Mutating a minibinder against a Streptomyces MarR regulator

The target was a MarR family transcriptional regulator from Streptomyces, possibly just one domain of it. The site was mostly helical, with flanking loops. Every structure and binding effect described here was predicted by computation, not measured.

Target sequence: MPHSPDAPLDRLVKAVTSLSYALGRSRVHEELTASVGVTVERPEIALLRVLYASPEPLRVTDLAARLLVRSPHVTRQVARLEAAGLVRRVPDALDHRTHLLSTTAHGRQVVDRIDQGMRDSFRATLDDMTDRQLADAAEVMERLAADAAARHEEPHPAPPPTRGGG

Starting minibinder, 67 residues: SSSSSVLRILFLIFIFLGNKKLSRMREAIDNMDEDVSEEEREAAEDAYDDARIEFEAQVELFERLLQ

The predicted pose of the binder on its target:
């Protein structure tokens, strides 16, 4: 029967779909943020991570442009992160009408704790797999992900720039 | 290492599925009925921006884990 030779493929497709769903609902992230006592919401933690990854302080407008999101939205998220003590604003020495954003020591500690927890979780989940199992899975996923890597490097359909609607 | 290879694969899957989610959200906003209030439209735009920021944060997380 044609479906019998396709059973491993069908199983793989279902597994990828289930993984996408599980990652979108990840309780691990919520458990990690609770363990460090952070009260800001998931989108604010995400913004904190982007700032943490930046090698230099950023203006709100530069950050919004890099993320392809509306500046007033980022401004509101930064205000919540600042109120939580995770981010600070400093005047730009070259343009006193603008502010640069950077993480605080507490903000960096939060990201570091979350990163370590995620790393530990991944290691534990896969600890009992054999090298052969991991190698076979890697080859399959690399073939499936080739288009995904190409799409990451292409321009994502950008939202229209809006200043009146936003 | 085997752990690094698995993380790279998860990263690529996450990029693909994340881009699809963002595209579907943008399409839904673009197809909103004319009767939708400005407040509902703005809330949908806020949700899209949140999802885009979360996507980029997840990309950064995976890049750090792969080092």
């Amino acid at each position: 029967m044609p479906h019998s030779p396709d059973a491993p493929l069908d199983r793989l497709v279902k597994a990828v779909t289930s993984l996408s769903y599980a990652l979108g609902r990840s309780r691990v992230h919520e458990e990690l943020t609770a363990s460090v006592g952070v009260t800001v919401e998931r989108p604010e933690i995400a913004l904190l991570r982007v700032l943490y990854a930046s090698p230099e302080p950023l203006r709100v407008t530069d950050l919004a442009a890099r993320l392809l999101v509306r500046s007033p939205h980022v401004t509101r998220q930064v205000a919540r992160l600042e109120a939580a003590g995770l981010v600070r604003r400093v005047p730009d020495a070259l343009d006193h009408r603008t502010h640069l954003l950077s993480t605080t020591a507490h903000g960096r500690q939060v990201v570091d704790r979350i990163d370590q927890g995620m790393r530990d979780s991944f290691r534990a989940t896969l600890d009992d797999m054999t090298d052969r199992q991991l190698a076979d899975a890697a080859e399959v996923m690399e073939r499936l992900a080739a288009d995904a890597a190409a799409r990451h490097e292409e321009p994502h359909p950008a939202p229209p720039p809006t200043r009146g609607g936003g | 290492s085997s752990s690094s290879s698995v993380l790279r694969i998860l990263f690529l899957i996450f990029i693909f599925l994340g881009n699809k989610k963002l595209s579907r959200m943008r399409e839904a906003i673009d197809n909103m009925d004319e009767d939708v209030s400005e407040e509902e439209r703005e809330a949908a735009e806020d949700a899209y921006d949140d999802a885009r920021i979360e996507f980029e944060a997840q990309v950064e997380l995976f890049e750090r884990l792969l080092q």

The binder's first helix lay along target residues including Leu19, Leu126, Leu134 and Met141. Its second ran from the target's Arg70, His73 and Arg76, past Ala46 and Arg49, to Met118 and Phe122. Below, mutated residues are the binder's, and the residues they touch are the target's. Each variant was made from the best design so far, called the parent, and compared with it.

The first variant was p.Glu60Ile. Glu60 had rested against the target's Arg49 and Ala53. This binder was predicted to bind far more strongly than the starting design, and it became the parent. Ile60 kept those neighbors and added Val50. Glutamate had formed no salt bridge with Arg49, so a branched hydrocarbon probably suited this largely nonpolar patch better.

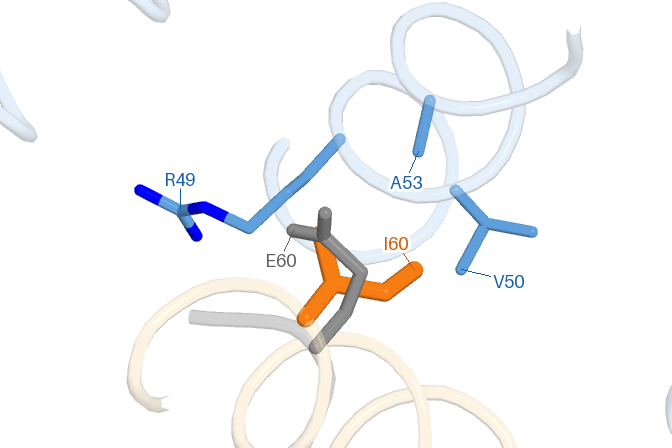
The p.Glu60Ile mutation beside Arg49, Val50 and Ala53, with the old side chain gray, the new one orange and target residues blue. These views use one predicted model apiece and draw its polar contacts as dashes; a bond that most other predictions lack is treated as absent in the text.

In p.Asp49Glu/p.Leu61Glu, the original Asp49 had touched Val69 and His73 and bonded to Arg70, while Leu61 had met Asp115 and Met118. The predicted verdict was strongly unfavorable, and the parent stayed. Glu49 preserved the aspartate's contacts, but Glu61 only grazed Ala53, and the binder shifted. Placing an acid near Asp115 and Met118 was the likelier problem.

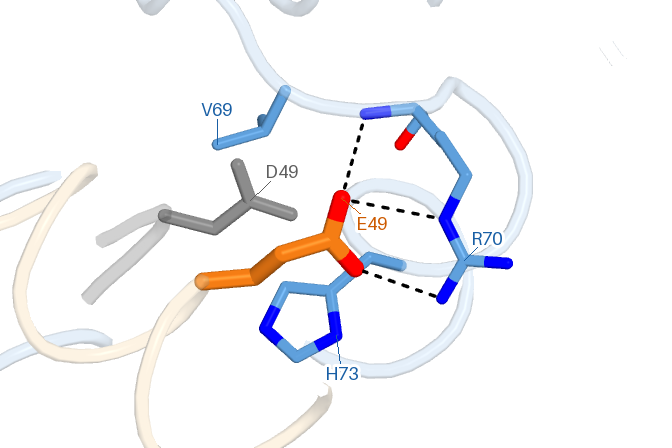
The p.Asp49Glu mutation with target Val69, Arg70 and His73.

Next came p.Glu54Met/p.Leu61Phe. Glu54 had only brushed Arg42, Pro43 and Ala46 in this parent, and Leu61 lay against Asp115 and Met118. Once both mutations were introduced, the modelled interaction strengthened, and both were kept. Met54 settled against the residues glutamate had brushed, and Phe61 extended to Phe122. Either could have helped by covering more nonpolar surface.

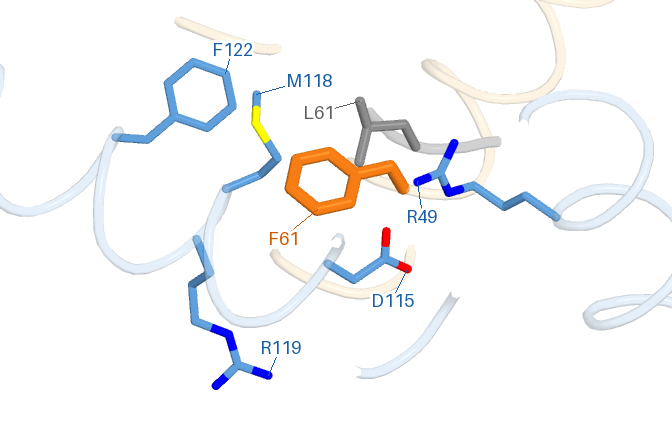
The p.Leu61Phe mutation with target Asp115, Met118 and Phe122.

The variant p.Arg26Ile/p.Glu45Asp/p.Ile60Lys replaced an arginine with no steady contact, a glutamate with a backbone hydrogen bond to Arg70, and the isoleucine against Val50 and Ala53. The predicted change in binding was a large decrease, so the parent stood. No reliable pose emerged to explain it, although Lys60 would plausibly have brought positive charge to a nonpolar patch beside Arg49.

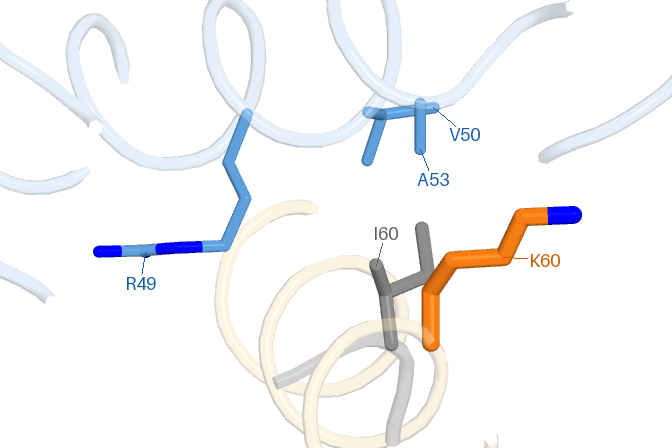
The p.Ile60Lys mutation, laid onto the parent's pose, with target Arg49, Val50 and Ala53.

The same Glu45 changed in p.Glu45Asp/p.Arg52Ala/p.Arg64Ala. Arg52 had touched Leu68 and Val69 and hydrogen-bonded to the backbone of Leu67 and Leu68, whereas Arg64 lacked a steady partner. This binder was expected to bind about as strongly as the parent, which was retained. The pose shifted, Asp45 still held Arg70, and Ala52 kept only faint contact. Arg52's bonds seemed dispensable, and Asp45 alone was unlikely to explain the previous loss.

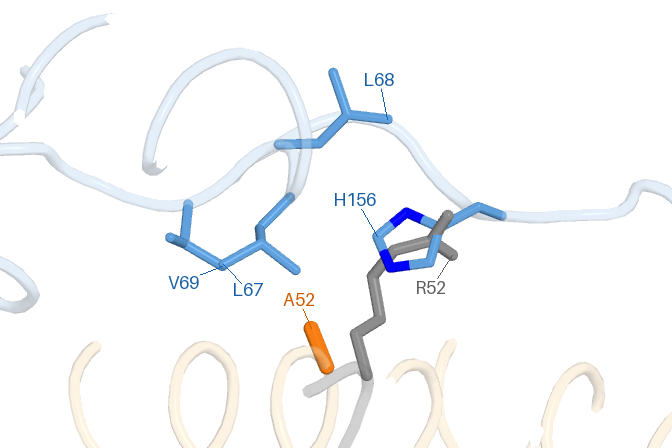
The p.Arg52Ala mutation with target Leu67, Leu68 and Val69.

With p.Val6Leu, a valine touching Leu134 grew by one carbon. The computed verdict was roughly neutral, leaving the parent in place. Leu6 also reached Leu126, but the added contact brought no clear benefit.

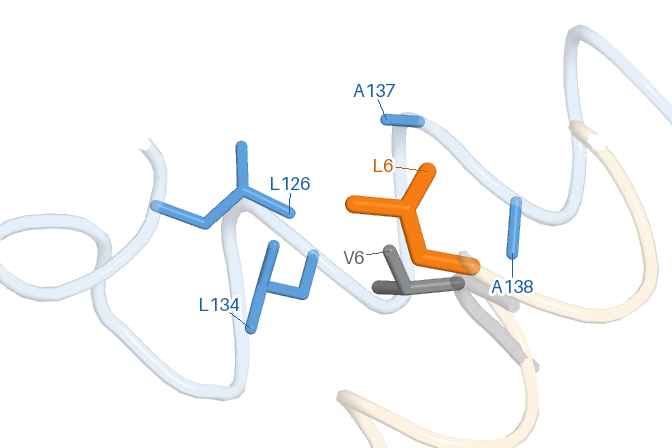
The p.Val6Leu mutation, with the old binder laid onto the new pose, near target Leu126 and Leu134.

The mutation p.Phe16Ala removed a ring that had leaned on Ala148. The predicted interaction persisted essentially unaltered, and the parent stayed. Ala16 had no steady contact, suggesting that the ring had contributed little.

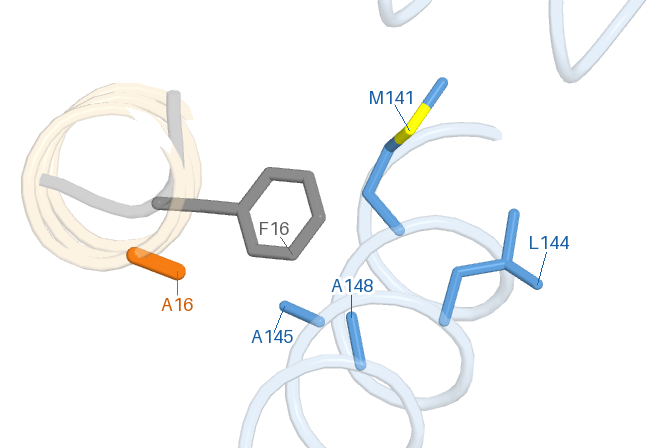
The p.Phe16Ala mutation with target Ala145 and Ala148.

In p.Ser5Ala/p.Glu45Tyr, Ser5 had no regular partner and Glu45 had its backbone bond to Arg70. No appreciable change in binding was predicted, and neither mutation was kept. Ala5 remained free, while Tyr45 lay against Arg70, Pro160 and Pro161. Those prolines sat in a possibly mobile tail, where contacts may have been worth little.

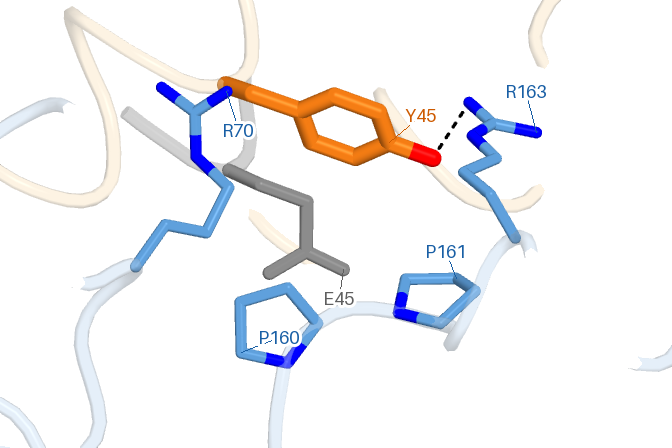
The p.Glu45Tyr mutation with target Arg70, Pro160 and Pro161.

The variant p.Phe16Ala/p.Met54Glu/p.Glu56Ala altered side chains that had touched, respectively, Ala148; Arg42, Pro43 and Ala46; and Val50 and Leu67. This binder was predicted to bind about as well as the parent and did not replace it. Ala16 lost its contact, Glu54 retained Arg42 and Ala46, and Ala56 hardly reached its neighbors. Since glutamate could return to position 54 without evident cost, Phe61 looked the likelier source of the earlier paired gain.

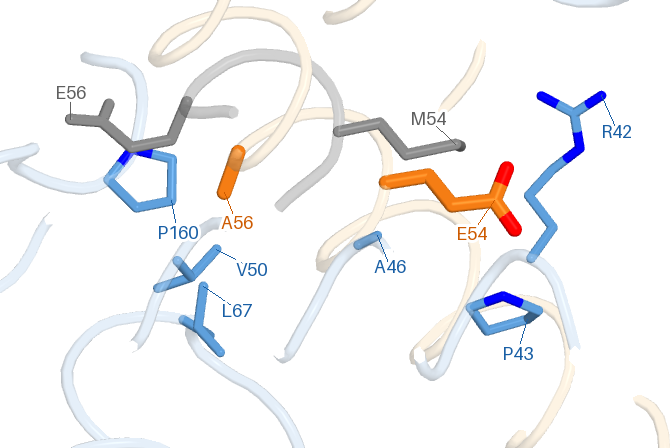
The p.Met54Glu/p.Glu56Ala mutations with target Arg42, Pro43, Ala46, Val50 and Leu67.

Near the amino terminus came p.Ser2Gly/p.Ser3Phe/p.Leu12Ala. Ser2 had grazed Asp131, and neither Ser3 nor Leu12 had a steady contact in this parent. The predicted verdict was favorable, and all three were carried forward. Phe3 now lay against Phe122, Arg123 and Leu126, while Gly2 skimmed Leu134 and Ala12 stayed free. The ring's new contacts were the most plausible cause, though it was never tested alone.

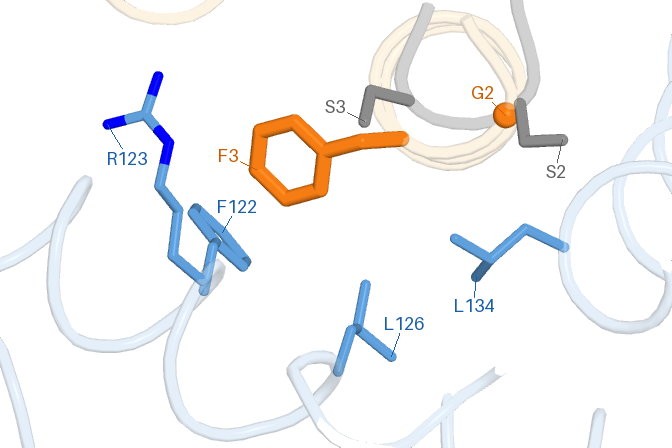
The p.Ser2Gly/p.Ser3Phe mutations, with the old binder laid onto the new pose, near target Phe122, Arg123, Leu126 and Leu134.

In p.Phe16Arg/p.Phe61Arg, the original rings had met Ala148 and the Asp115 and Met118 pair, respectively. With both replaced, the modelled interaction weakened greatly, and the parent stood. Arg16 scarcely touched Ala148. Arg61 left its patch, hydrogen-bonded to His29 and came close to the like charge of Arg49. Together with the Glu61 result, this suggested that position 61 needed a hydrophobic side chain.

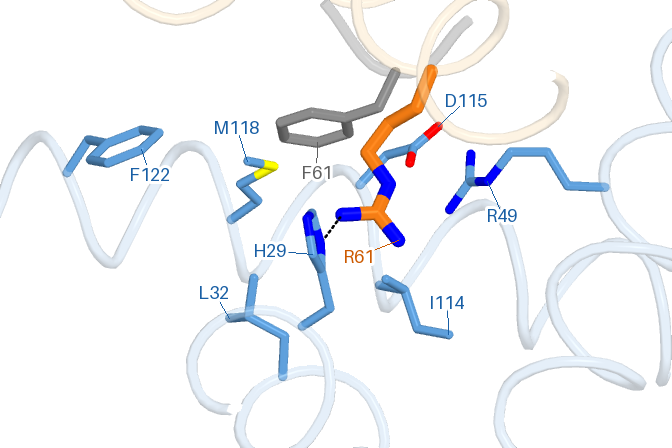
The p.Phe61Arg mutation with target His29, Arg49, Asp115 and Met118.

The pair p.Asp46Glu/p.Ile53Phe enlarged an aspartate bonded to Arg70, His73 and Arg76, and an isoleucine seated against Ala46 and Leu47. Predicted binding fell sharply, and both mutations were dropped. The variant could not be placed with confidence. A phenyl ring may have been too bulky for the isoleucine's niche, but the longer acid could also have interfered.

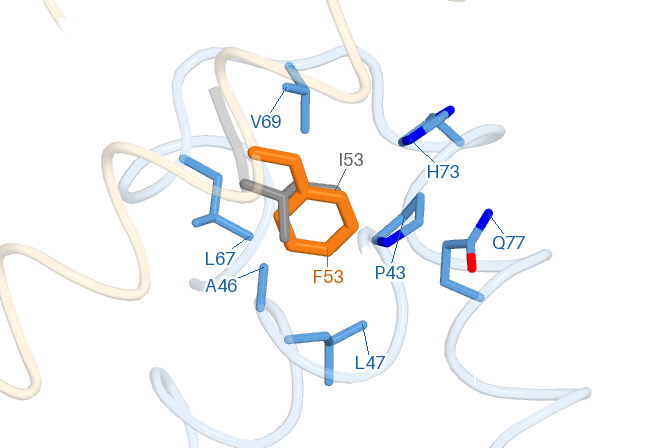
The p.Ile53Phe mutation with target Ala46, Leu47 and Val69.

In p.Val6Leu/p.Glu42Asp/p.Ala57Leu, Val6 had touched Leu134, Glu42 had formed a salt bridge with Arg70, and Ala57 had sat against Ala46 and Arg49. This binder was expected to bind far more weakly than the parent, which remained. Again there was no trustworthy pose. Leu6 had been tolerated alone, so suspicion fell on Leu57 crowding the target's helix, or on the shorter reach of Asp42.

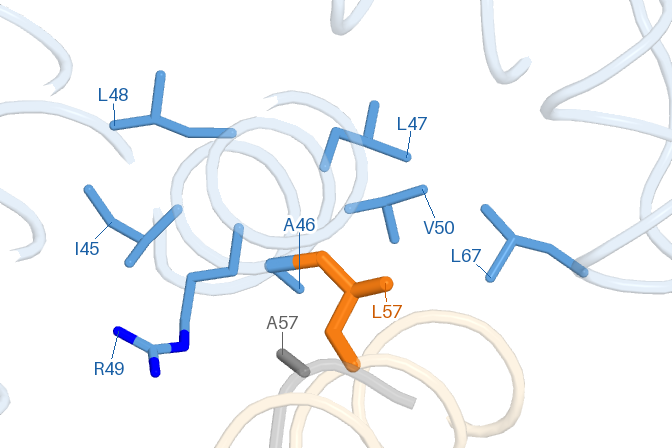
The p.Ala57Leu mutation with target Ala46, Arg49 and Val50.

Then came p.Leu17Phe/p.Glu45Tyr/p.Ala57Gly. Leu17 had no steady contact in this parent, Glu45 adjoined Arg70, and Ala57 faced Ala46 and Arg49. The computed verdict was favorable, making this the parent. The pose shifted, with Phe17 against Val16 and Ser20, Tyr45 against Arg70 and Pro160, and Gly57 only lightly engaged. Tyr45 had brought no gain earlier, so the added ring at position 17 or the extra room at position 57 may have mattered more.

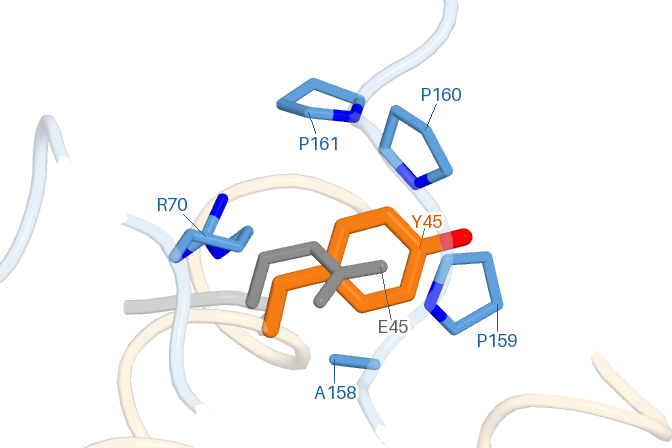
The p.Glu45Tyr mutation with target Arg70 and Pro160.

In p.Leu7Pro/p.Asp35Ala, Leu7 had touched Phe122, while Asp35 lay in the binder's loop without a steady partner. Once these were introduced, the predicted interaction weakened greatly, so the parent stayed. Neither new residue held the target, and the binder's Phe3 also lost Phe122. Proline lacks the backbone hydrogen that a helix needs for bonding, and probably disturbed the first helix.

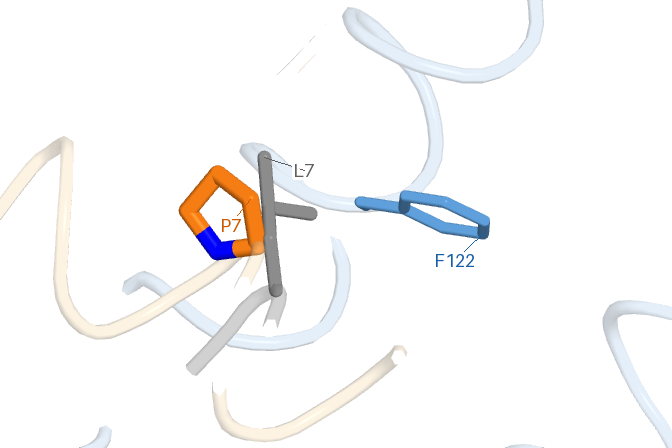
The p.Leu7Pro mutation with target Phe122.

The variant p.Ile9Gly/p.Asp46Ser shortened an isoleucine touching Ala137, Ala138 and Met141, and the aspartate bonded to Arg70, His73 and Arg76. The predicted change in binding was an increase, and both were adopted. Gly9 only skimmed Met141 and Glu142, while Ser46 hydrogen-bonded to Arg70 without the former salt bridges. The contacts did not explain the improvement.

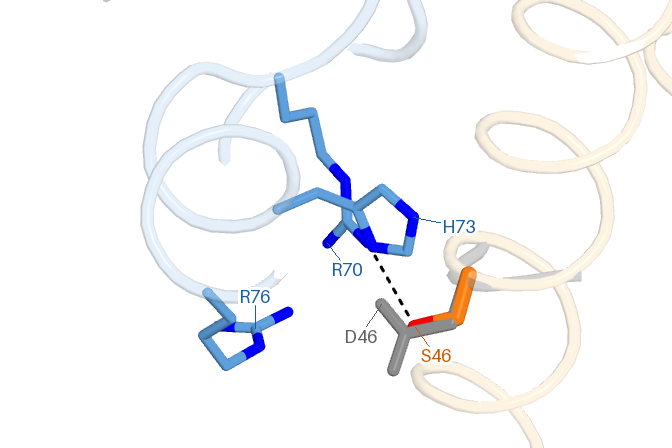
The p.Asp46Ser mutation with target Arg70, His73 and Arg76.

The mutation p.Lys20Ile replaced a lysine with no lasting contact. This binder was predicted to bind about as strongly as the parent, which was kept. Ile20 found no steady partner either, so its hydrophobic surface presumably went unused.

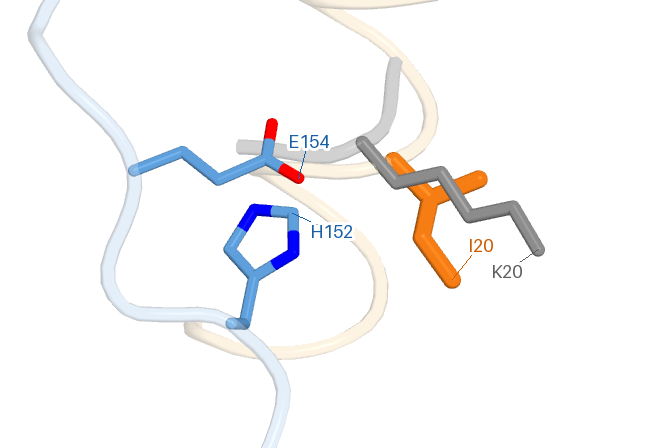
The p.Lys20Ile mutation with target His152 and Glu154.

With p.Ile13Leu, a side chain touching Val16 and Met141 was exchanged for its isomer. The predicted verdict was about neutral, and the parent stayed. Leu13 retained Met141 and traded Val16 for Ala145, apparently an even exchange.

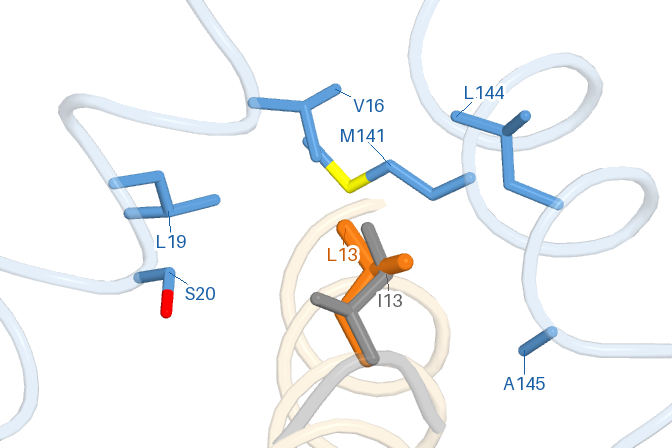
The p.Ile13Leu mutation with target Val16, Met141 and Ala145.

In p.Asp50Ser/p.Ile53Gly, Asp50 had touched Pro43 and hydrogen-bonded to His73 and Gln77, and Ile53 had nestled among Ala46, Leu47 and Val69. With both shortened, the modelled interaction weakened greatly, and the parent stood. Ser50 and Gly53 made only glancing contacts, and the binder's Glu42, Ser46 and Arg52 also lost polar bonds. The emptied niche and the missing hydrogen bonds could each have been responsible.

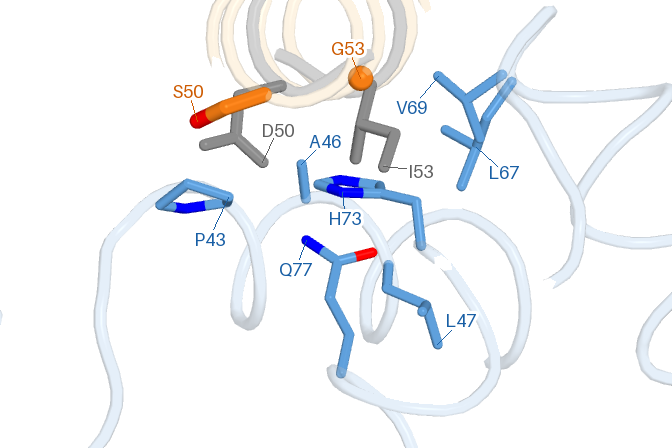
The p.Asp50Ser/p.Ile53Gly mutations with target Pro43, Ala46, Leu47, Val69, His73 and Gln77.

The best design overall was p.Ser2Gly/p.Ser3Phe/p.Ile9Gly/p.Leu12Ala/p.Leu17Phe/p.Glu45Tyr/p.Asp46Ser/p.Glu54Met/p.Ala57Gly/p.Glu60Ile/p.Leu61Phe. It was predicted to bind far more strongly than the starting design, with a confidently modelled interface.

Final sequence: SGFSSVLRGLFAIFIFFGNKKLSRMREAIDNMDEDVSEEEREAAYSAYDDARIMFEGQVIFFERLLQ

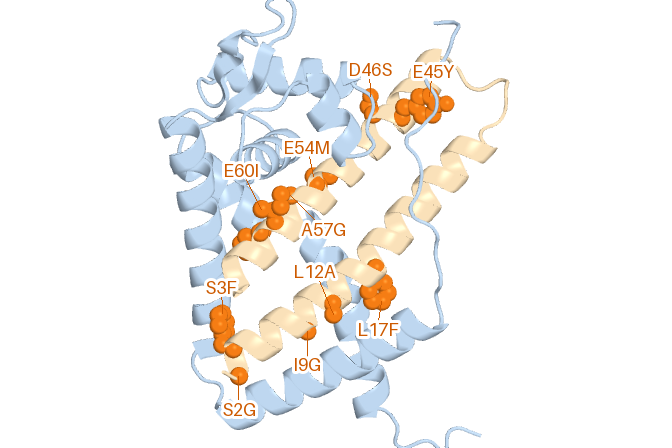
The whole final complex, with the target pale blue, the binder pale orange and side chains that differ from the start as orange spheres.

The predictions favored hydrophobic side chains sized to each part of this target. The clearest case was binder Ile60 against target Val50 and Ala53. Evidence from combined mutations supported binder Phe61 against target Met118 and Phe122, Phe3 and Leu7 around target Phe122, and Ile53 among target Ala46, Leu47 and Val69. Binder position 57 appeared to need a small residue, and Phe17 may have helped beside target Val16 and Ser20.

Around the target's Arg70, His73, Arg76 and Gln77, the best design kept the acidic Glu42, Asp49 and Asp50, while serine sufficed at position 46. Binder positions 6, 13, 16, 20, 45 and 54 tolerated the alternatives seen in neutral variants. The predictions argued against lysine at 60, either charge at 61, proline at 7, bulk at 57, and a much larger or smaller residue at 53, although each was tested only alongside other mutations.